User: How can a nanobody grip a surface that mixes aromatic side chains with charged ones? The target is a phage tail assembly chaperone from Eikenella corrodens.

Target: MAEAERQARRYFKLHKPIKDREQSKWDALEQIYQQTGIRKPDLDNPPVIPPAVTHVWAWFFELNRARQSGMGLNPLSWGEIDAYCRLTGQRMQRWELNLLVIFDTAFLDVMQKDETEVKEGLDNAETDV

Starting nanobody: QVQLVETGGGLVQAGGSLRLSCAASGRTISNYDMAWFRQAPGTEREFVALITFVDLTYYADSVKGRFVISRDNDKNMAYLQMNSLKSEDTAIYYCGALYGFFTGLPFEASGYKYWGQGTQVTVSS

In silico complex, binder last:
Amino acid sequence: MAEAERQARRYFKLHKPIKDREQSKWDALEQIYQQTGIRKPDLDNPPVIPPAVTHVWAWFFELNRARQSGMGLNPLSWGEIDAYCRLTGQRMQRWELNLLVIFDTAFLDVMQKDETEVKEGLDNAETDV
Amino acid sequence: QVQLVETGGGLVQAGGSLRLSCAASGRTISNYDMAWFRQAPGTEREFVALITFVDLTYYADSVKGRFVISRDNDKNMAYLQMNSLKSEDTAIYYCGALYGFFTGLPFEASGYKYWGQGTQVTVSS
Repeated sequence: MAEAERQARRYFKLHKPIKDREQSKWDALEQIYQQTGIRKPDLDNPPVIPPAVTHVWAWFFELNRARQSGMGLNPLSWGEIDAYCRLTGQRMQRWELNLLVIFDTAFLDVMQKDETEVKEGLDNAETDV
Repeated sequence: QVQLVETGGGLVQAGGSLRLSCAASGRTISNYDMAWFRQAPGTEREFVALITFVDLTYYADSVKGRFVISRDNDKNMAYLQMNSLKSEDTAIYYCGALYGFFTGLPFEASGYKYWGQGTQVTVSS
């Protein structure tokens, strides 16, 4: 549980869109590698979801694709999860549901975090002018 | 920027098989949804198969049970194994890529930013 949550948060931070761009931090790191040959640490040690729970990881992304959102991101509802199970024939055990909620909580936390805490990119911006 | 190149198209007899390959460059495809679409003369590109970045697969009803999509992230390749080919499968086949984390439209051609040039598949009776 704790390791899966930790790796999920790393994944979300690396792969969320940079504000006002159609690019993630991961995409930028690959671009640096292609242009310079330099592999930043997160390329060498990417987030790895524990194999035992990759099925819950896949369920999260299917549900996330269909997530209802208003002015902001809302948690996955029990109704959405129930509909997913009925339409796909998936049966979820309690620990799987608990992990799904943990992934959703981590996702919402990362997606709603203020960009003002992105300090490393600011140092590099001075050299690009 | 993802560049995609399809190979493996050609002329094949009905009932035969072909394997299409999609070679990606510029980015690793491990975080991309990879899809095959096809276009016959006078039609729009239609969805054929999708493999998501978390390895879930989806197929158009017309090809389900006959086609198998797969990926090899180490080789930066996606594949479409086409079995029991029919004349209706004759089309130009396109490989598309969509960043998986961005909530896009993976079943619609309009949802894809990156495309290959296409490879012709012709199924003769």

Reply: It has to cover nonpolar patches while giving polar groups partners to replace the water they lose. Here the site spans several helices and a loop. All structures and changes in binding are computed, not measured. Numbering is sequential along each chain, with no antibody scheme.

User: Were the binder to carry R27Y/T28S, how would it fare?

Reply: Likely worse than the start. In CDR1, Arg27 forms a salt bridge with target Asp27, and Thr28 hydrogen-bonds to target Glu30. Tyrosine lies against target Glu30 and Gln34 but has no charge to offer, while serine only grazes Glu30. Either substitution could be responsible.

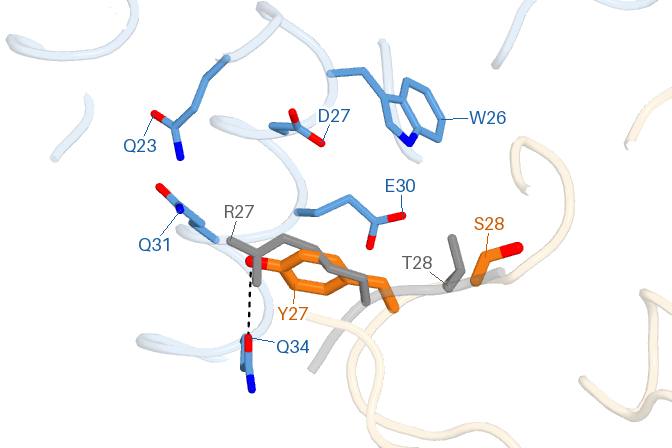
R27Y/T28S near target Asp27, Glu30 and Gln34, with old side chains gray, new ones orange and target residues blue. The close-ups each come from a single predicted structure, whose polar contacts are dashed; a bond that most other predictions lack is treated as absent in the text.

User: Is F102E expected to keep, gain or lose binding?

Reply: It is likely to lose a great deal. Phe102, in CDR3, rests against target Pro17, Glu22 and Gln23. The mutant has no reliable placement, plausibly because it removes a broad ring and puts a negative charge near Glu22.

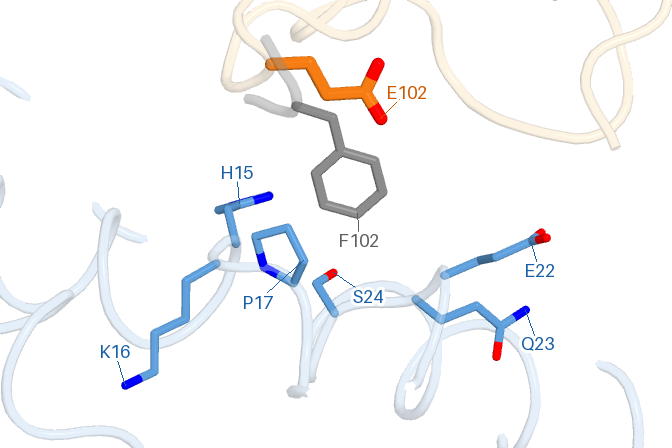
F102E with target Pro17, Glu22 and Gln23.

User: Evaluate the uncharged counterpart, F102Q.

Reply: It probably falls far short of the start, again without a trustworthy pose. Charge repulsion therefore cannot explain both mutants, and losing the ring against the target's loop is the likelier shared cause.

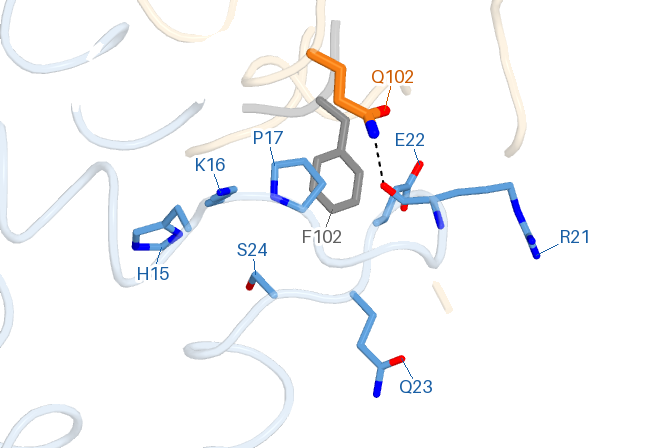
F102Q with target Pro17, Glu22 and Gln23.

User: How would the binder fare with G26N?

Reply: Likely worse. Gly26, in CDR1, just brushes target Gln34, and asparagine finds no lasting partner. Farther away, binder Tyr99, Phe101 and Phe102 lose contact with target Ser24, Phe61 and Glu22, respectively. Glycine may permit a backbone shape that seats the whole binder.

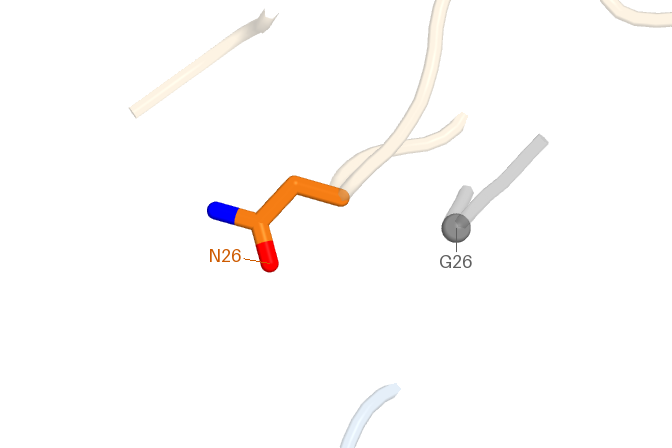
G26N, with no target residue near enough to draw.

User: Should R27H/F53V keep, gain or lose binding?

Reply: It is likely to lose heavily, and no dependable pose emerges. Histidine is shorter than arginine and mostly neutral, a poor partner for target Asp27. In CDR2, valine lacks the ring that Phe53 sets against target Tyr11 and Phe61. Their shares of the loss cannot be separated.

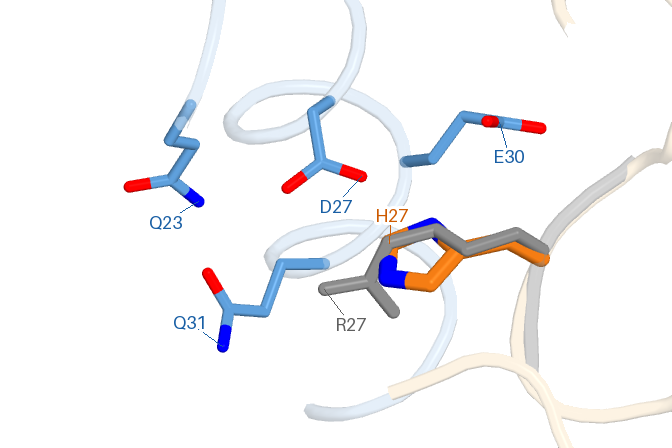
R27H, laid onto the earlier design's pose, near target Asp27, Glu30 and Gln31.

User: Evaluate L56T/T103Q against the start.

Reply: It probably outperforms the start, and becomes the best design so far. Leu56, in CDR2, lies against target Ala58 and Glu62; threonine gives up Ala58 but hydrogen-bonds to Glu62. In CDR3, Thr103 has no regular partner, whereas the longer glutamine bonds to the backbone of target Arg65. Either new bond, or both, may explain the gain.

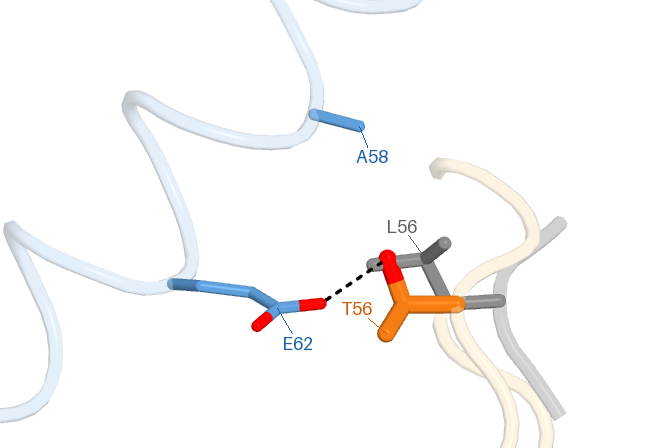
L56T with target Ala58 and Glu62.

User: Were that design to carry F101I, how would it fare?

Reply: Likely far worse. Phe101, in CDR3, nestles among target Tyr11, Phe12, His15, Lys16, Pro17, Phe61, Phe107 and Met111. Isoleucine loses Lys16, Pro17, Phe107 and Met111, though its backbone bonds to target Asn64 and binder Phe102 takes over some contacts. A smaller, branched side chain apparently cannot fill this pocket.

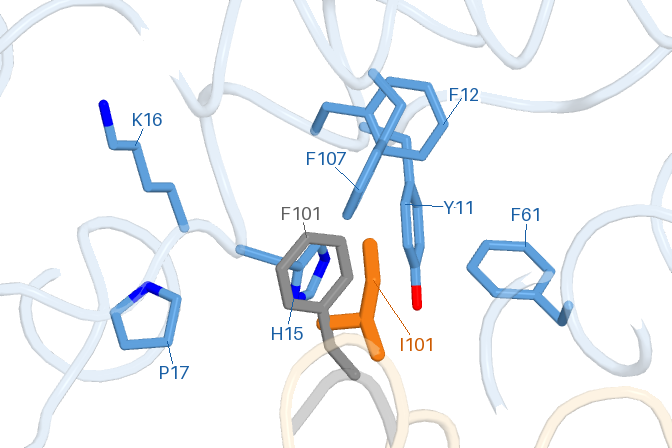
F101I among target Tyr11, Phe12, His15, Phe61 and Phe107.

User: Is N31D expected to keep, gain or lose binding?

Reply: It is likely to lose much of it, and its placement is uncertain. Asn31, in CDR1, hydrogen-bonds to target Tyr11 and touches target His15. Aspartate has a similar shape, but its side chain cannot donate a hydrogen bond, and its charge may be costly to bury.

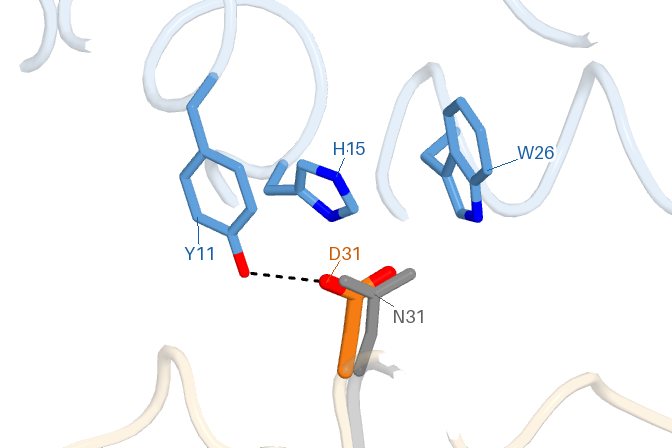
N31D with target Tyr11, His15 and Trp26.

User: Evaluate A109P against the best design so far.

Reply: It probably does better, and is carried forward. Neither alanine nor proline at this CDR3 position keeps contact with the target, although binder Arg27 gains a hydrogen bond to target Gln34. Proline may steady the loop, but local contacts do not explain the gain.

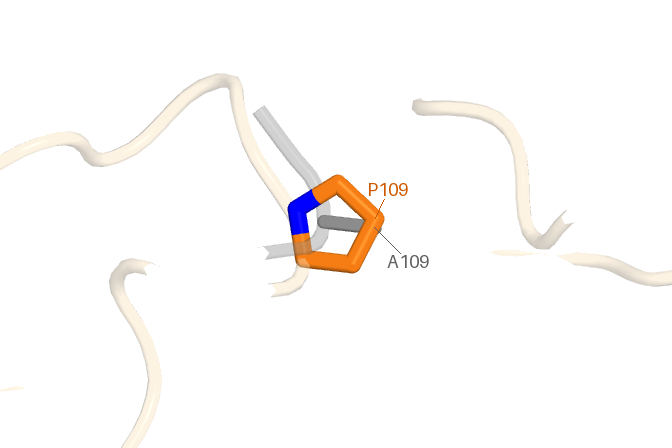
A109P, with no target residue near enough to draw.

User: How would that design fare with N31H?

Reply: Likely better, making this the best design so far. Histidine keeps asparagine's hydrogen bond to target Tyr11 and contact with His15, and its ring also presses against target Tyr11 and Trp26. Unlike aspartate, it can stay neutral and donate a bond, which seems to suit these aromatic neighbors.

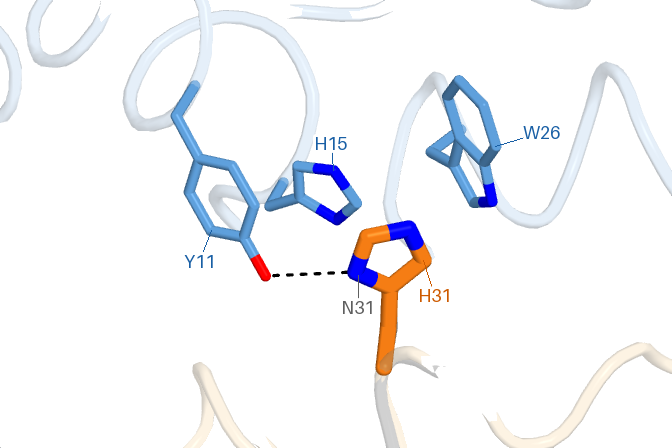
N31H with target Tyr11, His15 and Trp26.

User: Should F53G keep, gain or lose binding?

Reply: It is likely to lose a great deal, with no credible pose. Glycine leaves nothing where Phe53 meets target Tyr11 and Phe61, and may loosen CDR2. This substitution alone points to the ring's value, consistent with the earlier mutant containing valine.

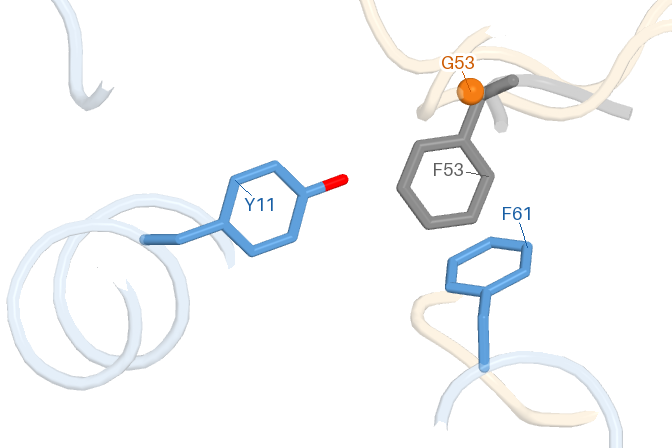
F53G with target Tyr11 and Phe61.

User: Evaluate Y58E/P106L.

Reply: It probably underperforms the best design so far. Tyr58, in CDR2, hydrogen-bonds to target Glu62; glutamate loses that contact and could repel the acid. In CDR3, leucine touches target Arg65 as Pro106 does. The lost bond is a plausible cause, but so is a more flexible loop.

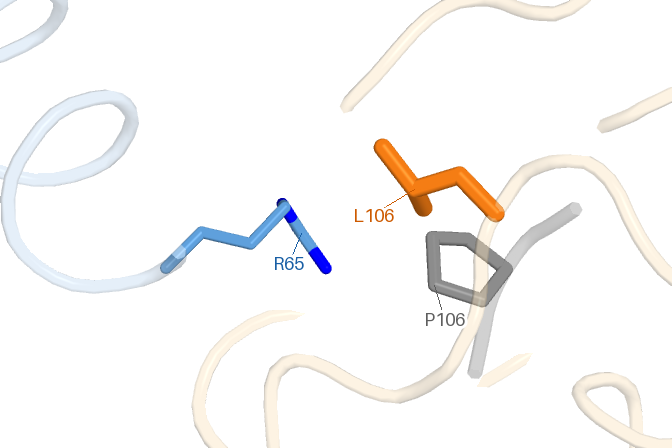
P106L with target Arg65.

User: Were the binder to carry Y99H, how would it fare?

Reply: Likely far worse. Tyr99, in CDR3, touches and hydrogen-bonds to target His15 and Ser24. Histidine loses Ser24, bonds to the backbone of His15 and meets target Pro17 and Arg65. The binder shifts, and its Arg27 and Thr28 lose contacts with target Glu30. Tyrosine's reach seems to hold the pose in register.

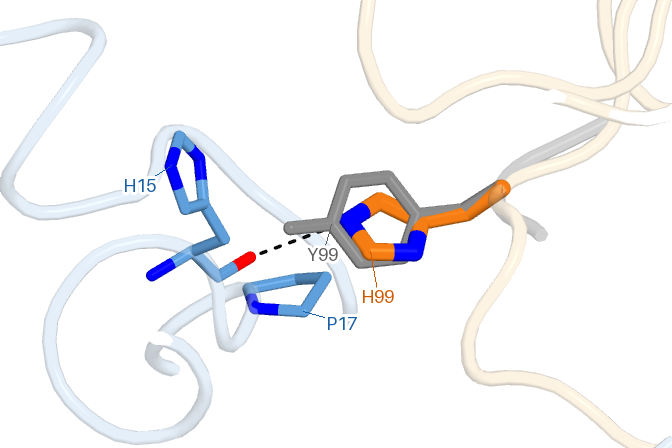
Y99H near target His15 and Pro17, with the old binder laid onto the new pose.

User: Is R27Y/F102T expected to keep, gain or lose binding?

Reply: It is likely to lose heavily. Tyrosine again gives up the salt bridge to target Asp27, keeping only Glu30. Threonine merely skims target Pro17, where Phe102 also covers Glu22, Gln23 and Ser24. This fits the other replacements of Phe102, though both substitutions may contribute.

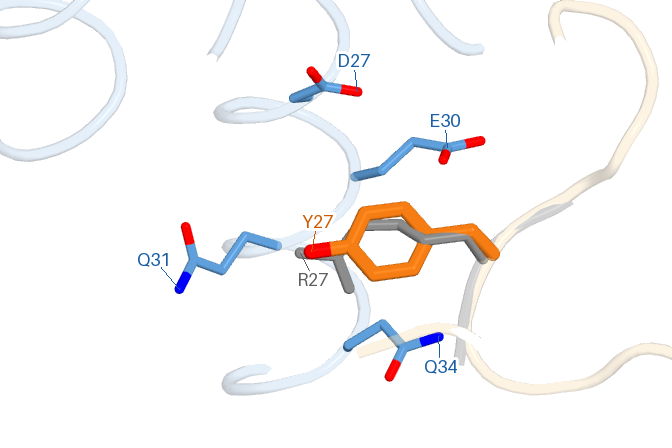
R27Y near target Asp27, Glu30, Gln31 and Gln34.

User: Evaluate F101S.

Reply: It probably falls far below the best design so far. Serine hydrogen-bonds to target Tyr11 but abandons the rest of Phe101's pocket. Binder Phe102 picks up target His15 and Lys16, which apparently cannot make up for so much lost nonpolar contact.

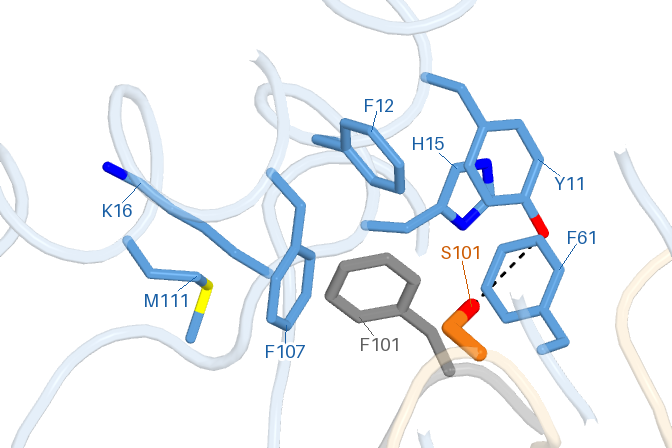
F101S among target Tyr11, Phe12, Phe61, Phe107 and Met111.

User: How would the binder fare with F101P?

Reply: Likely far worse. Of the target residues around Phe101, proline reaches only Tyr11 and His15. Binder Phe102 gains target His15, Lys16 and Phe107 at the expense of Gln23 and Ser24. As with isoleucine and serine, the neighboring ring seems unable to compensate.

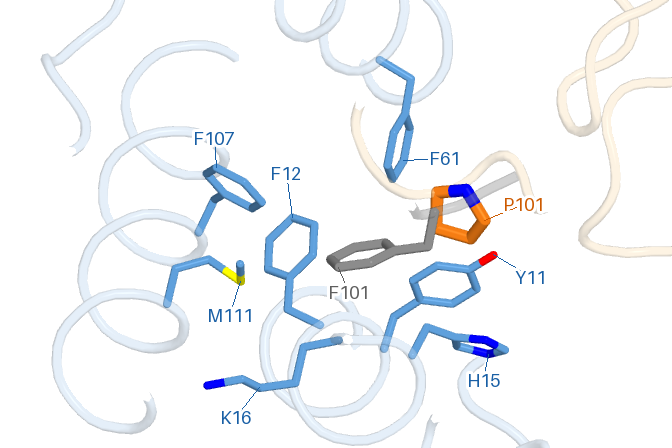
F101P among target Tyr11, His15, Phe61 and Phe107.

User: Should T52I/P106V keep, gain or lose binding?

Reply: It is likely to lose a great deal. Thr52, in CDR2, grazes target Arg65, whereas isoleucine leans on target Glu62; valine retains Pro106's contact with Arg65. New hydrogen bonds form, but binder Tyr58 loses its bond to Glu62 and Phe101 leaves target Tyr11. Either substitution may be unsettling the fit.

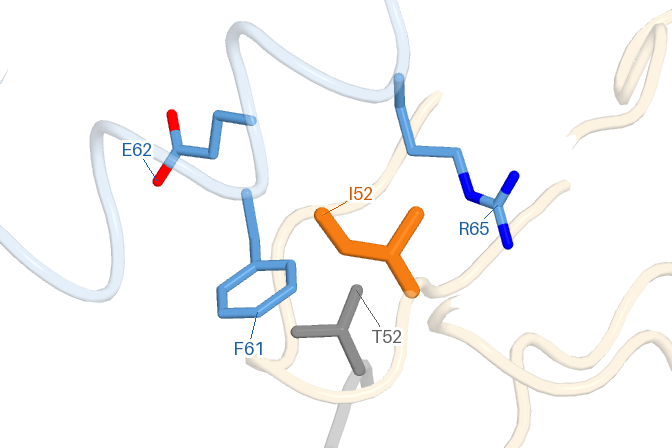
T52I near target Phe61, Glu62 and Arg65.

User: Evaluate Y32G.

Reply: It probably does far worse, with no convincing placement. Tyr32, in CDR1, makes only slight contact with target Asp27, too little to explain this. Its ring may instead support the binder's own loops.

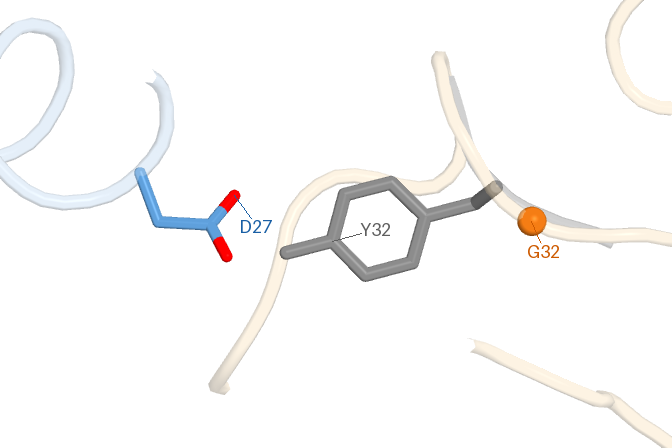
Y32G with target Asp27.

User: Which design comes out best, and what does this target want?

Reply: The best is L56T/T103Q/A109P/N31H, predicted to bind far better than the start, with a confidently modelled interface.

Final nanobody: QVQLVETGGGLVQAGGSLRLSCAASGRTISHYDMAWFRQAPGTEREFVALITFVDTTYYADSVKGRFVISRDNDKNMAYLQMNSLKSEDTAIYYCGALYGFFQGLPFEPSGYKYWGQGTQVTVSS

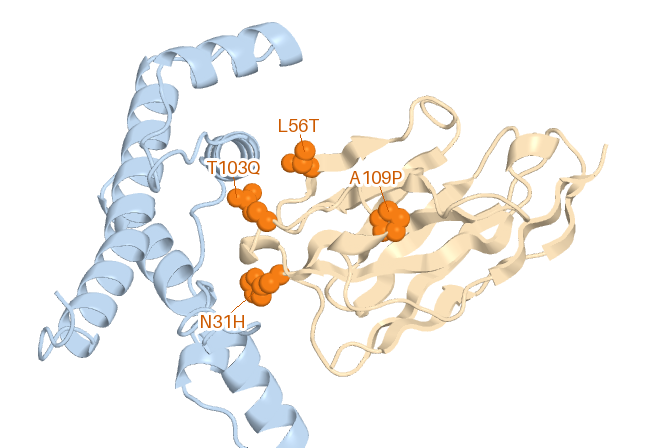
The final complex, with the target pale blue, the binder pale orange and side chains that differ from the start as orange spheres.

The predictions favor an aromatic core on the binder: Phe101 in the pocket lined by target Tyr11, Phe12, Phe61, Phe107 and Met111, Phe53 against Tyr11 and Phe61, and Phe102 along the loop at Pro17 and Glu22. They also favor rings that hydrogen-bond, with binder Tyr99 reaching target His15 and Ser24, and His31 meeting target Tyr11 beside Trp26.

Around that core, the favored design pairs charges: binder Arg27 with target Asp27, Asp33 with target Arg65, and Lys113 with target Glu22. Binder Thr28 and Tyr58 bond to target Glu30 and Glu62, while Thr56 and Gln103, favored as a pair, sit by target Glu62 and Arg65. None of these is tested alone.

The predictions argue against shrinking the core rings or placing an acid at binder position 31 or 102. They also favor Gly26, Tyr32 and Pro109, which scarcely meet the target, if at all, but may shape the loops that do.